# A nanobody against a TonB C-terminal domain-containing protein

Our starting design was a nanobody that laid its CDR3 loop between a helix and a strand of its target, a TonB C-terminal domain-containing protein from Myxococcota.

Here is the target: MRARQCLCAAGLVLLAGCAHGSSSSAKASARQAVVEAKLPELQSCWSELPADQRTRAGSLLFAVDIRRNGAVDWVTLEVDELGVPALSACAVRRIKRWRFPEDRRQTIQFGVGFAP

And here is the starting nanobody: EVQLVESGGGLVQAGDSLRLSCTASGRTPGIQAAAWFRQAPGKEREFVSVIVWVLGITDYADSVRGRFSISADSAKNTVYLQMNSLKPEDTAVYYCAVGSFYLFDLLRSESGYSHWGQGTQVTVSS

The predicted pose of the binder on its target:
């Protein structure tokens, strides 16, 4: 990935102050890596459901508020195509324990699918 | 392992249309997002278009908006890129990429996708 050119005031580029664009992209990729590594926890929520609750494919979309220190503050289920309370409750509990790289406080959204 | 095969590339004239296909095979545990990227000679790979599979959300790079259209056929595990009004600057290798999950912040980014096709060449002559 190429760092975005940040031009502060003319003729003055402070490395620390002008790296936010590339730092933002690298940190987004690091957050992606956390979610990817933790997907098995969500799959466990699915596989532990009774068989009669795992009969349809569907997607869940989460909004996750991440504190500056990387801890998850709150999780909101934005889209629930499956409507299985045990699944979404399990997923929210797992996501609340995740830890992200330190960055600004921010909310990210991610979607994940499940299938029989 | 997911395998992606792009097809539909070729040599065309400016103003022509082409339709690219990307078919996923192997273990396909619920592809949630698919995207097209392209790389012109001597340039970095750039985002072209994305579709979020179940939600039907689509997005396009400004350079192709209004000319290209992405769609999906979930029954066939296939994503399509309809490319109309082709220009010489559209000449590139086009790559299909997919993910079993997605982050909104990375829908336009290469790092948002874990599985990539080998590419199909599109050449537009003037």
């Amino acid at each position: 990935m190429r760092a975005r050119q940040c031009l502060c005031a003319a003729g003055l580029v402070l490395l620390a102050g002008c790296a936010h664009g590339s730092s933002s992209s690298a940190k987004a990729s690091a957050r992606q890596a956390v979610v990817e590594a933790k997907l098995p926890e969500l799959q466990s929520c699915w596989s532990e459901l009774p068989a009669d609750q795992r009969t349809r494919a569907g997607s869940l979309l989460f909004a996750v508020d991440i504190r500056r220190n990387g801890a998850v503050d709150w999780v909101t289920l934005e889209v629930d195509e499956l409507g299985v309370p045990a699944l979404s409750a399990c997923a929210v509990r797992r996501i609340k324990r995740w830890r992200f790289p330190e960055d600004r406080r921010q909310t990210i959204q991610f979607g994940v699918g499940f299938a029989p | 392992e997911v395998q992606l095969v792009e097809s539909g590339g070729g040599l065309v004239q400016a103003g022509d249309s082409l339709r690219l296909s990307c078919t996923a095979s192997g273990r396909t545990p619920g592809i949630q997002a698919a995207a097209w990227f392209r790389q012109a000679p001597g340039k970095e790979r750039e985002f072209v278009s994305v579709i979020v599979w179940v939600l039907g959300i689509t997005d396009y790079a400004d350079s192709v908006r209004g000319r290209f259209s992405i769609s999906a056929d979930s029954a066939k595990n296939t994503v399509y890129l309809q490319m109309n009004s082709l220009k010489p600057e559209d000449t590139a290798v086009y790559y299909c990429a997919v993910g079993s999950f997605y982050l909104f912040d990375l829908l336009r980014s290469e790092s948002g996708y874990s599985h990539w096709g080998q590419g199909t060449q599109v050449t537009v002559s003037s």

Numbering is sequential along each chain, with no antibody scheme. The binder's Phe101, Leu103 and Leu106 leaned against the target's helix, while its Tyr102 and Phe104 made backbone hydrogen bonds to the strand. CDR1 and CDR2 added contacts nearby. Every structure and binding effect I describe was predicted by computation, not measured.

## CDR3 between helix and strand

We begin with Gly112Thr/Tyr113Leu, whose predicted binding was weaker than that of the starting design. In the binder, Thr112 touched target Gln32 without the glycine's backbone hydrogen bond, Leu113 made no lasting contact, and Ser111 lost its bond to target Ser29. Those missing hydrogen bonds may explain the decline.

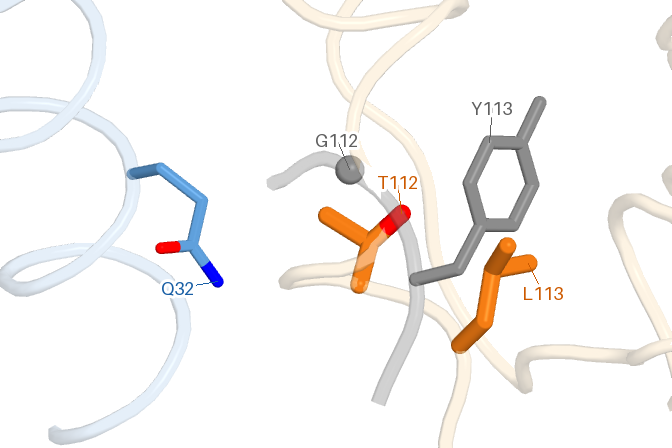
Gly112Thr/Tyr113Leu is shown beside target Gln32, with old side chains gray, new ones orange and target residues blue. In every panel, a dashed line is a polar contact in that particular model; the text goes by what most predictions agree on, which may be fewer bonds.

Once Tyr102Glu/Asp105Arg was made, the binder was expected to grip far more loosely. It could not be placed reliably, so we can reason only from the old contacts. The mutations removed a ring lying against target Leu61 and reversed the charge that had paired with target Arg31, and either could have been costly.

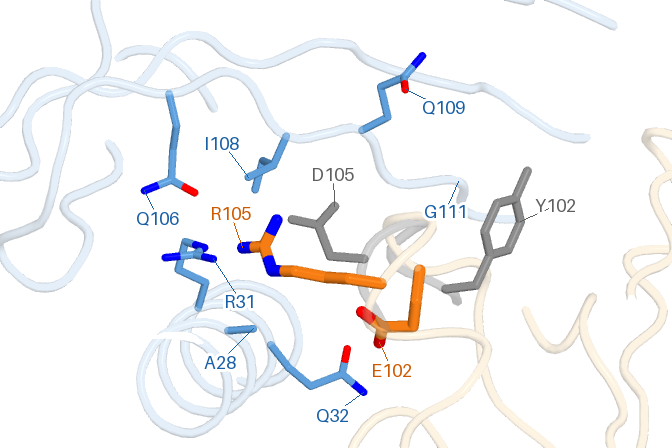
Tyr102Glu/Asp105Arg is laid onto the earlier pose, near target Arg31, Gln109 and Gly111.

There was reason to expect that Val54Tyr/Phe101Leu made binding much weaker. Again, the pose was uncertain. Tyrosine may have crowded the valine's place by target Ser59 and Glu81, or leucine may have covered too little of the helix around target Val35 and Leu39.

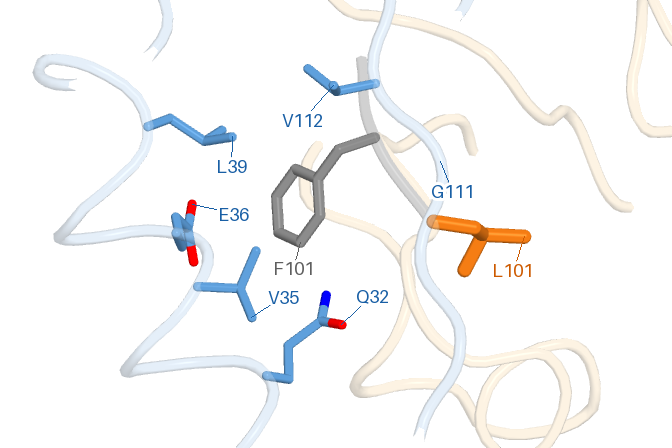
Phe101Leu is laid onto the earlier pose, among target Gln32, Val35, Glu36, Leu39 and Val112.

Given Tyr102Phe/Phe104Tyr, the model expected improved binding, and this design replaced the start as the running best. Binder Phe102 kept the tyrosine's contacts with target Leu61 and Gly111. Binder Tyr104 held its backbone bond to target Gln109 but stopped resting against that residue and Leu61. Elsewhere, binder Ser100 gained a backbone bond to target Gly113, while the salt bridge to target Arg31 disappeared. Longer pairing with the strand may have outweighed the losses, but we cannot credit either mutation alone.

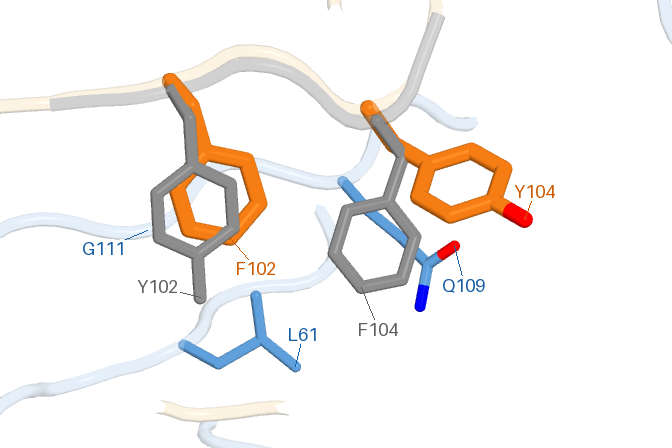
Tyr102Phe/Phe104Tyr is shown with target Leu61, Gln109 and Gly111.

## The helix face and its neighbors

The Gln32Ala/Leu106Phe/Gly112Arg design's predicted affinity decreased sharply. Shortening the binder's own Gln32, in CDR1, removed a hydrogen bond to target Ser59 and contact with target Gly113. On the helix side, binder Phe106 reached target Ser29, but Ser111 and Arg112 of the binder were left without the earlier hydrogen bonds. The added bulk apparently did not repay those polar losses.

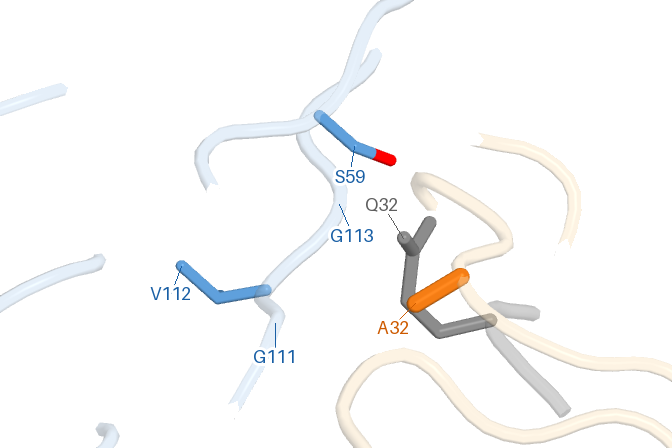
The binder's Gln32Ala is shown with target Ser59, Val112 and Gly113.

Phe101Trp/Leu106Met appeared to improve modelled binding, and both mutations were carried forward. Binder Trp101 kept all the phenylalanine's partners and added target Phe110, while flexible Met106 touched target Ser29 as well as Ala28 and Gln32. Binder Asp105 regained its salt bridge, and Ser111 traded its bond with target Ser29 for a backbone bond to target Gln32. One plausible reading is that the larger ring filled the space between helix and strand more fully.

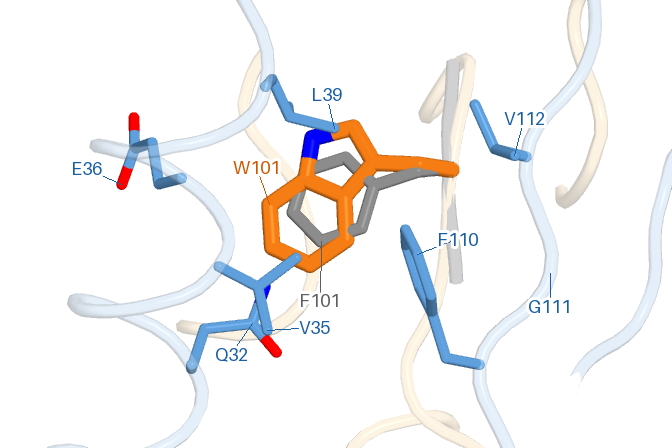
Phe101Trp is shown among target Val35, Leu39, Phe110 and Val112.

For Phe102Tyr/Gly112His/Tyr113Leu, computed binding was far weaker than that of the running best. In the binder, Tyr102 preserved the existing contacts and Leu113 remained unengaged, but His112 lost the backbone bond to target Gln32, as did Ser111. Binder Trp101 also let go of target Phe110, and binder Leu103 of target Val35. Perhaps a bulky residue in place of glycine unsettled the loop.

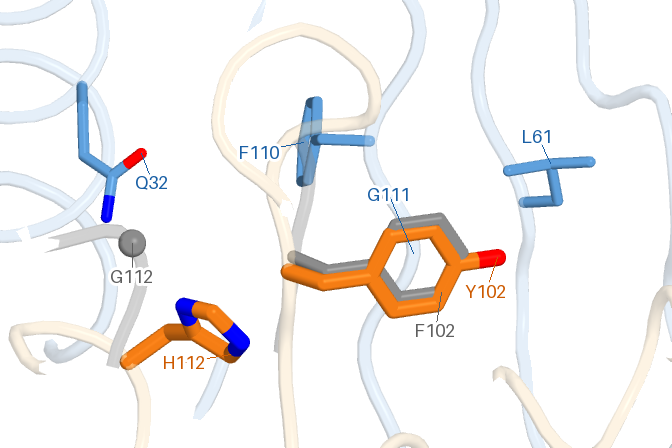
Phe102Tyr/Gly112His is shown with target Gln32, Leu61, Phe110 and Gly111.

## CDR1 and the ends of the strand

With Pro29Thr/Gly30Ala/Tyr104Arg in place, the binder was predicted to grip more tightly, making this the running best. In CDR1, Thr29 only grazed the target, much as proline had, whereas Ala30 used its added methyl group's extra bulk, we may infer, to settle against target Gly113 and Phe114. At the strand's other end, binder Arg104 kept the backbone bond to target Gln109 and added close contact and further hydrogen bonding. A long hydrogen-bond donor suits a glutamine partner, although either end could have supplied the gain.

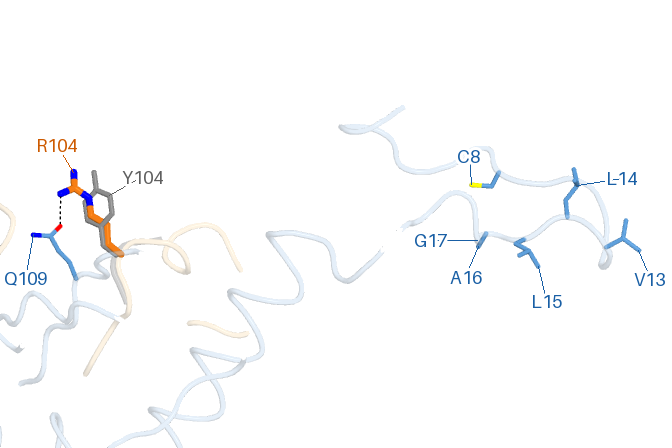
Tyr104Arg is shown with target Gln109, Cys8 and the stretch from Val13 to Gly17.

We had reason to expect that Thr29Ala/Trp101Ser made binding far weaker. Binder Ala29 stayed at the fringe. Binder Ser101 still reached target Leu39 and Val112, but no longer Gln32, Val35, Glu36 or Phe110. A small polar side chain probably left much of this largely hydrophobic patch uncovered.

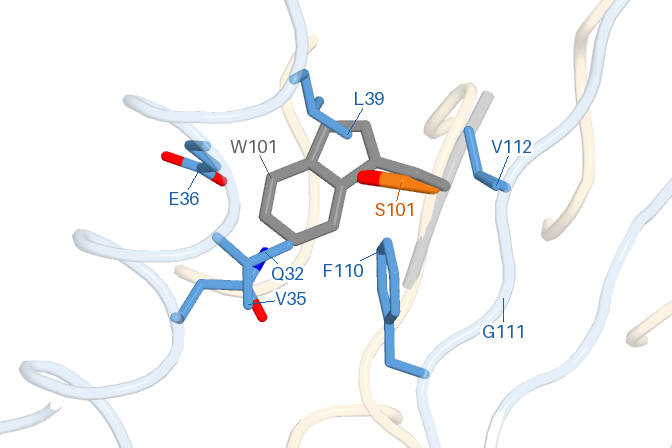
Trp101Ser is shown among target Gln32, Val35, Glu36, Leu39, Phe110 and Val112.

Given Ala30Tyr/Ser111Arg, the model expected essentially unaltered binding, so neither mutation was kept. Binder Tyr30 left target Phe114, spread over target Ala57, Gly58 and Ser59, and hydrogen-bonded to target Glu81. Binder Arg111 bonded to target Ser29 instead of Gln32. Notice that a wider footprint brought no clear predicted benefit.

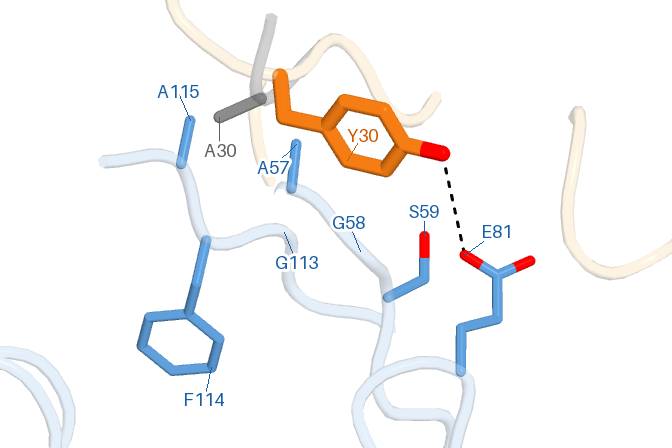
Ala30Tyr is shown with target Ala57, Gly58, Ser59, Glu81, Gly113 and Phe114.

## The Leu61 patch on the target and the return of CDR3

The Phe102Met/Arg104Tyr design's computed affinity fell steeply. Both positions kept their backbone bonds, but binder Met102 lacked the ring's snug fit against target Leu61 and Gly111. Binder Tyr104 reached target Leu61 while giving up arginine's extra hydrogen bond, and binder Val54 slipped off that same leucine. Backbone pairing alone, it seems, was not enough.

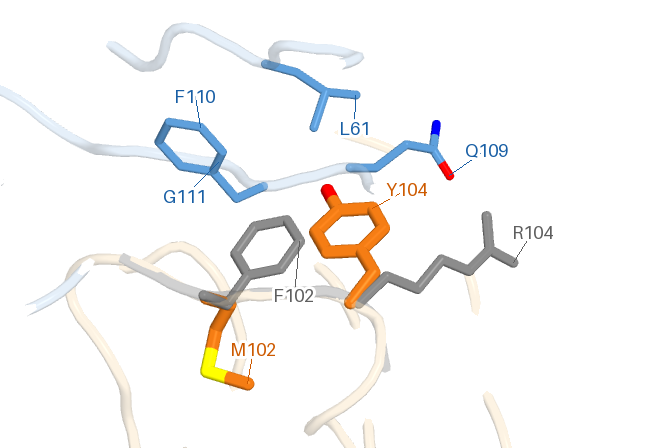
Phe102Met/Arg104Tyr is shown with target Leu61, Gln109, Phe110 and Gly111.

Now consider Phe102Asn/Gly112Arg, whose predicted binding was much weaker than that of the running best. No dependable pose emerged to explain it. Polar asparagine would be a poor substitute for a ring beside target Leu61, and arginine may not have fitted where the binder's glycine skimmed the helix.

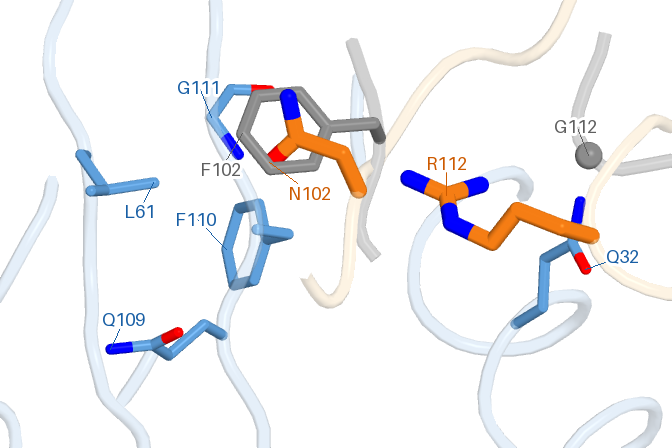
Phe102Asn/Gly112Arg is shown with target Gln32, Leu61 and Gly111.

Once Ser111Leu/Gly112Arg was made, the modelled grip became far looser. Both new residues merely brushed target Gln32, and the serine's backbone bond to it was gone. That small change in contacts hardly explains so large a drop, though the loop may have depended on glycine's backbone freedom.

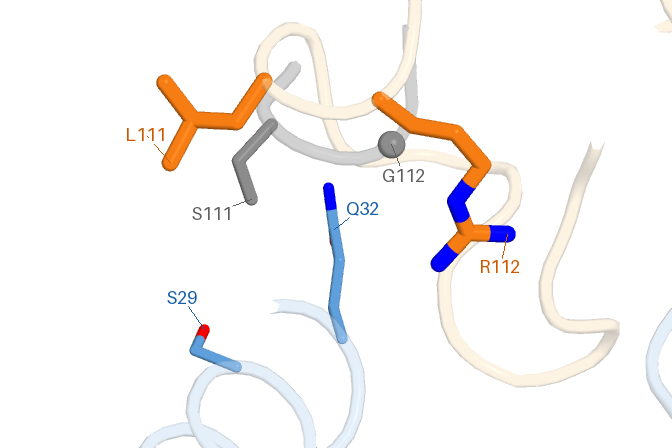
Ser111Leu/Gly112Arg is shown beside target Ser29 and Gln32.

There were grounds to expect that Phe102Trp/Gly112Arg weakened binding greatly. Binder Trp102 kept the old contacts and added target Phe110, while Arg112 stayed marginal. However, the binder's Ala30, Trp101 and Leu103 lost touch with target Gly113, Phe110 and Arg31, respectively. Because every design containing Gly112Arg fared badly, we cannot judge the tryptophan separately.

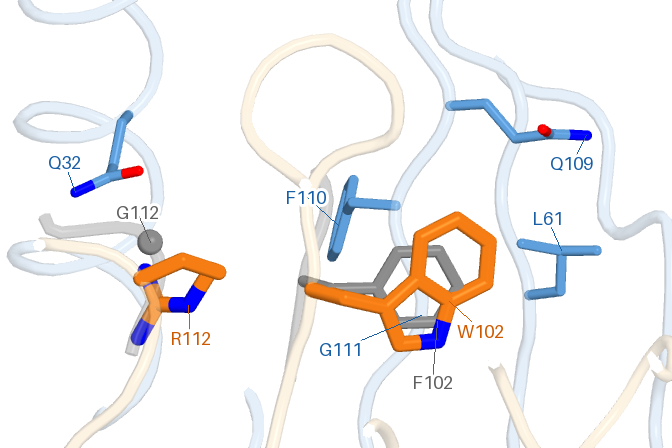
Phe102Trp/Gly112Arg is shown with target Gln32, Leu61, Phe110 and Gly111.

Leu55Pro/Leu103Phe appeared to have little effect on predicted binding, and the running best stood. In CDR2, Pro55 touched target Leu61 as leucine had. Binder Phe103 kept the helix contacts and exchanged target Phe110 for Ile108. Binder Val54 lost contact with target Leu61 and the Asp105 salt bridge to target Arg31 vanished, yet the two hydrophobic replacements seemed tolerated together.

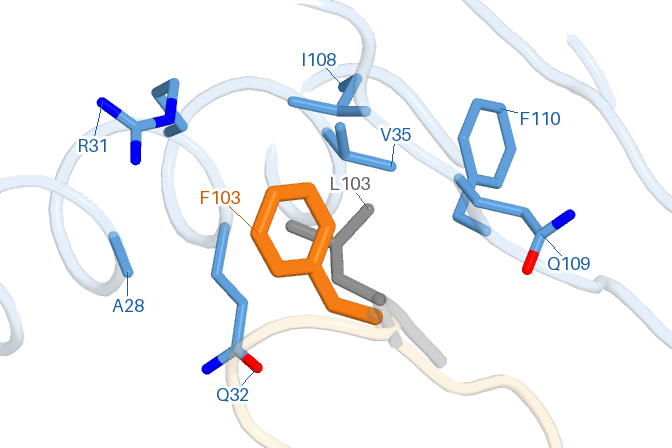
Leu103Phe is shown among target Arg31, Gln32, Val35, Ile108 and Phe110.

## The whole interface

The overall best design differed from the start by Pro29Thr/Gly30Ala/Phe101Trp/Tyr102Phe/Phe104Arg/Leu106Met. It was predicted to bind far better, with a confidently modelled interface.

Here is its sequence: EVQLVESGGGLVQAGDSLRLSCTASGRTTAIQAAAWFRQAPGKEREFVSVIVWVLGITDYADSVRGRFSISADSAKNTVYLQMNSLKPEDTAVYYCAVGSWFLRDMLRSESGYSHWGQGTQVTVSS

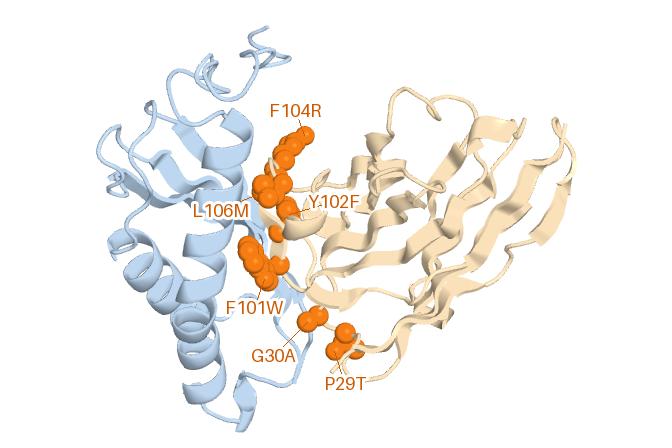
The final complex is shown with the target pale blue, the binder pale orange and the side chains that differ from the start as orange spheres.

So what does this target want? The predictions favored a CDR3 whose backbone at positions 100, 102 and 104 paired with target Gly113, Gly111 and Gln109. Toward the helix, they favored a large aromatic at binder position 101 and hydrophobic side chains at 103 and 106, with Asp105 facing target Arg31. Along the strand, they favored binder Phe102 against target Leu61, binder Arg104 at target Gln109, and support from Ala30 and the hydrogen-bonding Gln32 in CDR1.

The predictions went against designs that shrank binder residue 101 or 32, removed the ring at 102, reversed the charge at 105 or replaced Gly112. Since mutations always came in combination, each of these preferences remains an inference.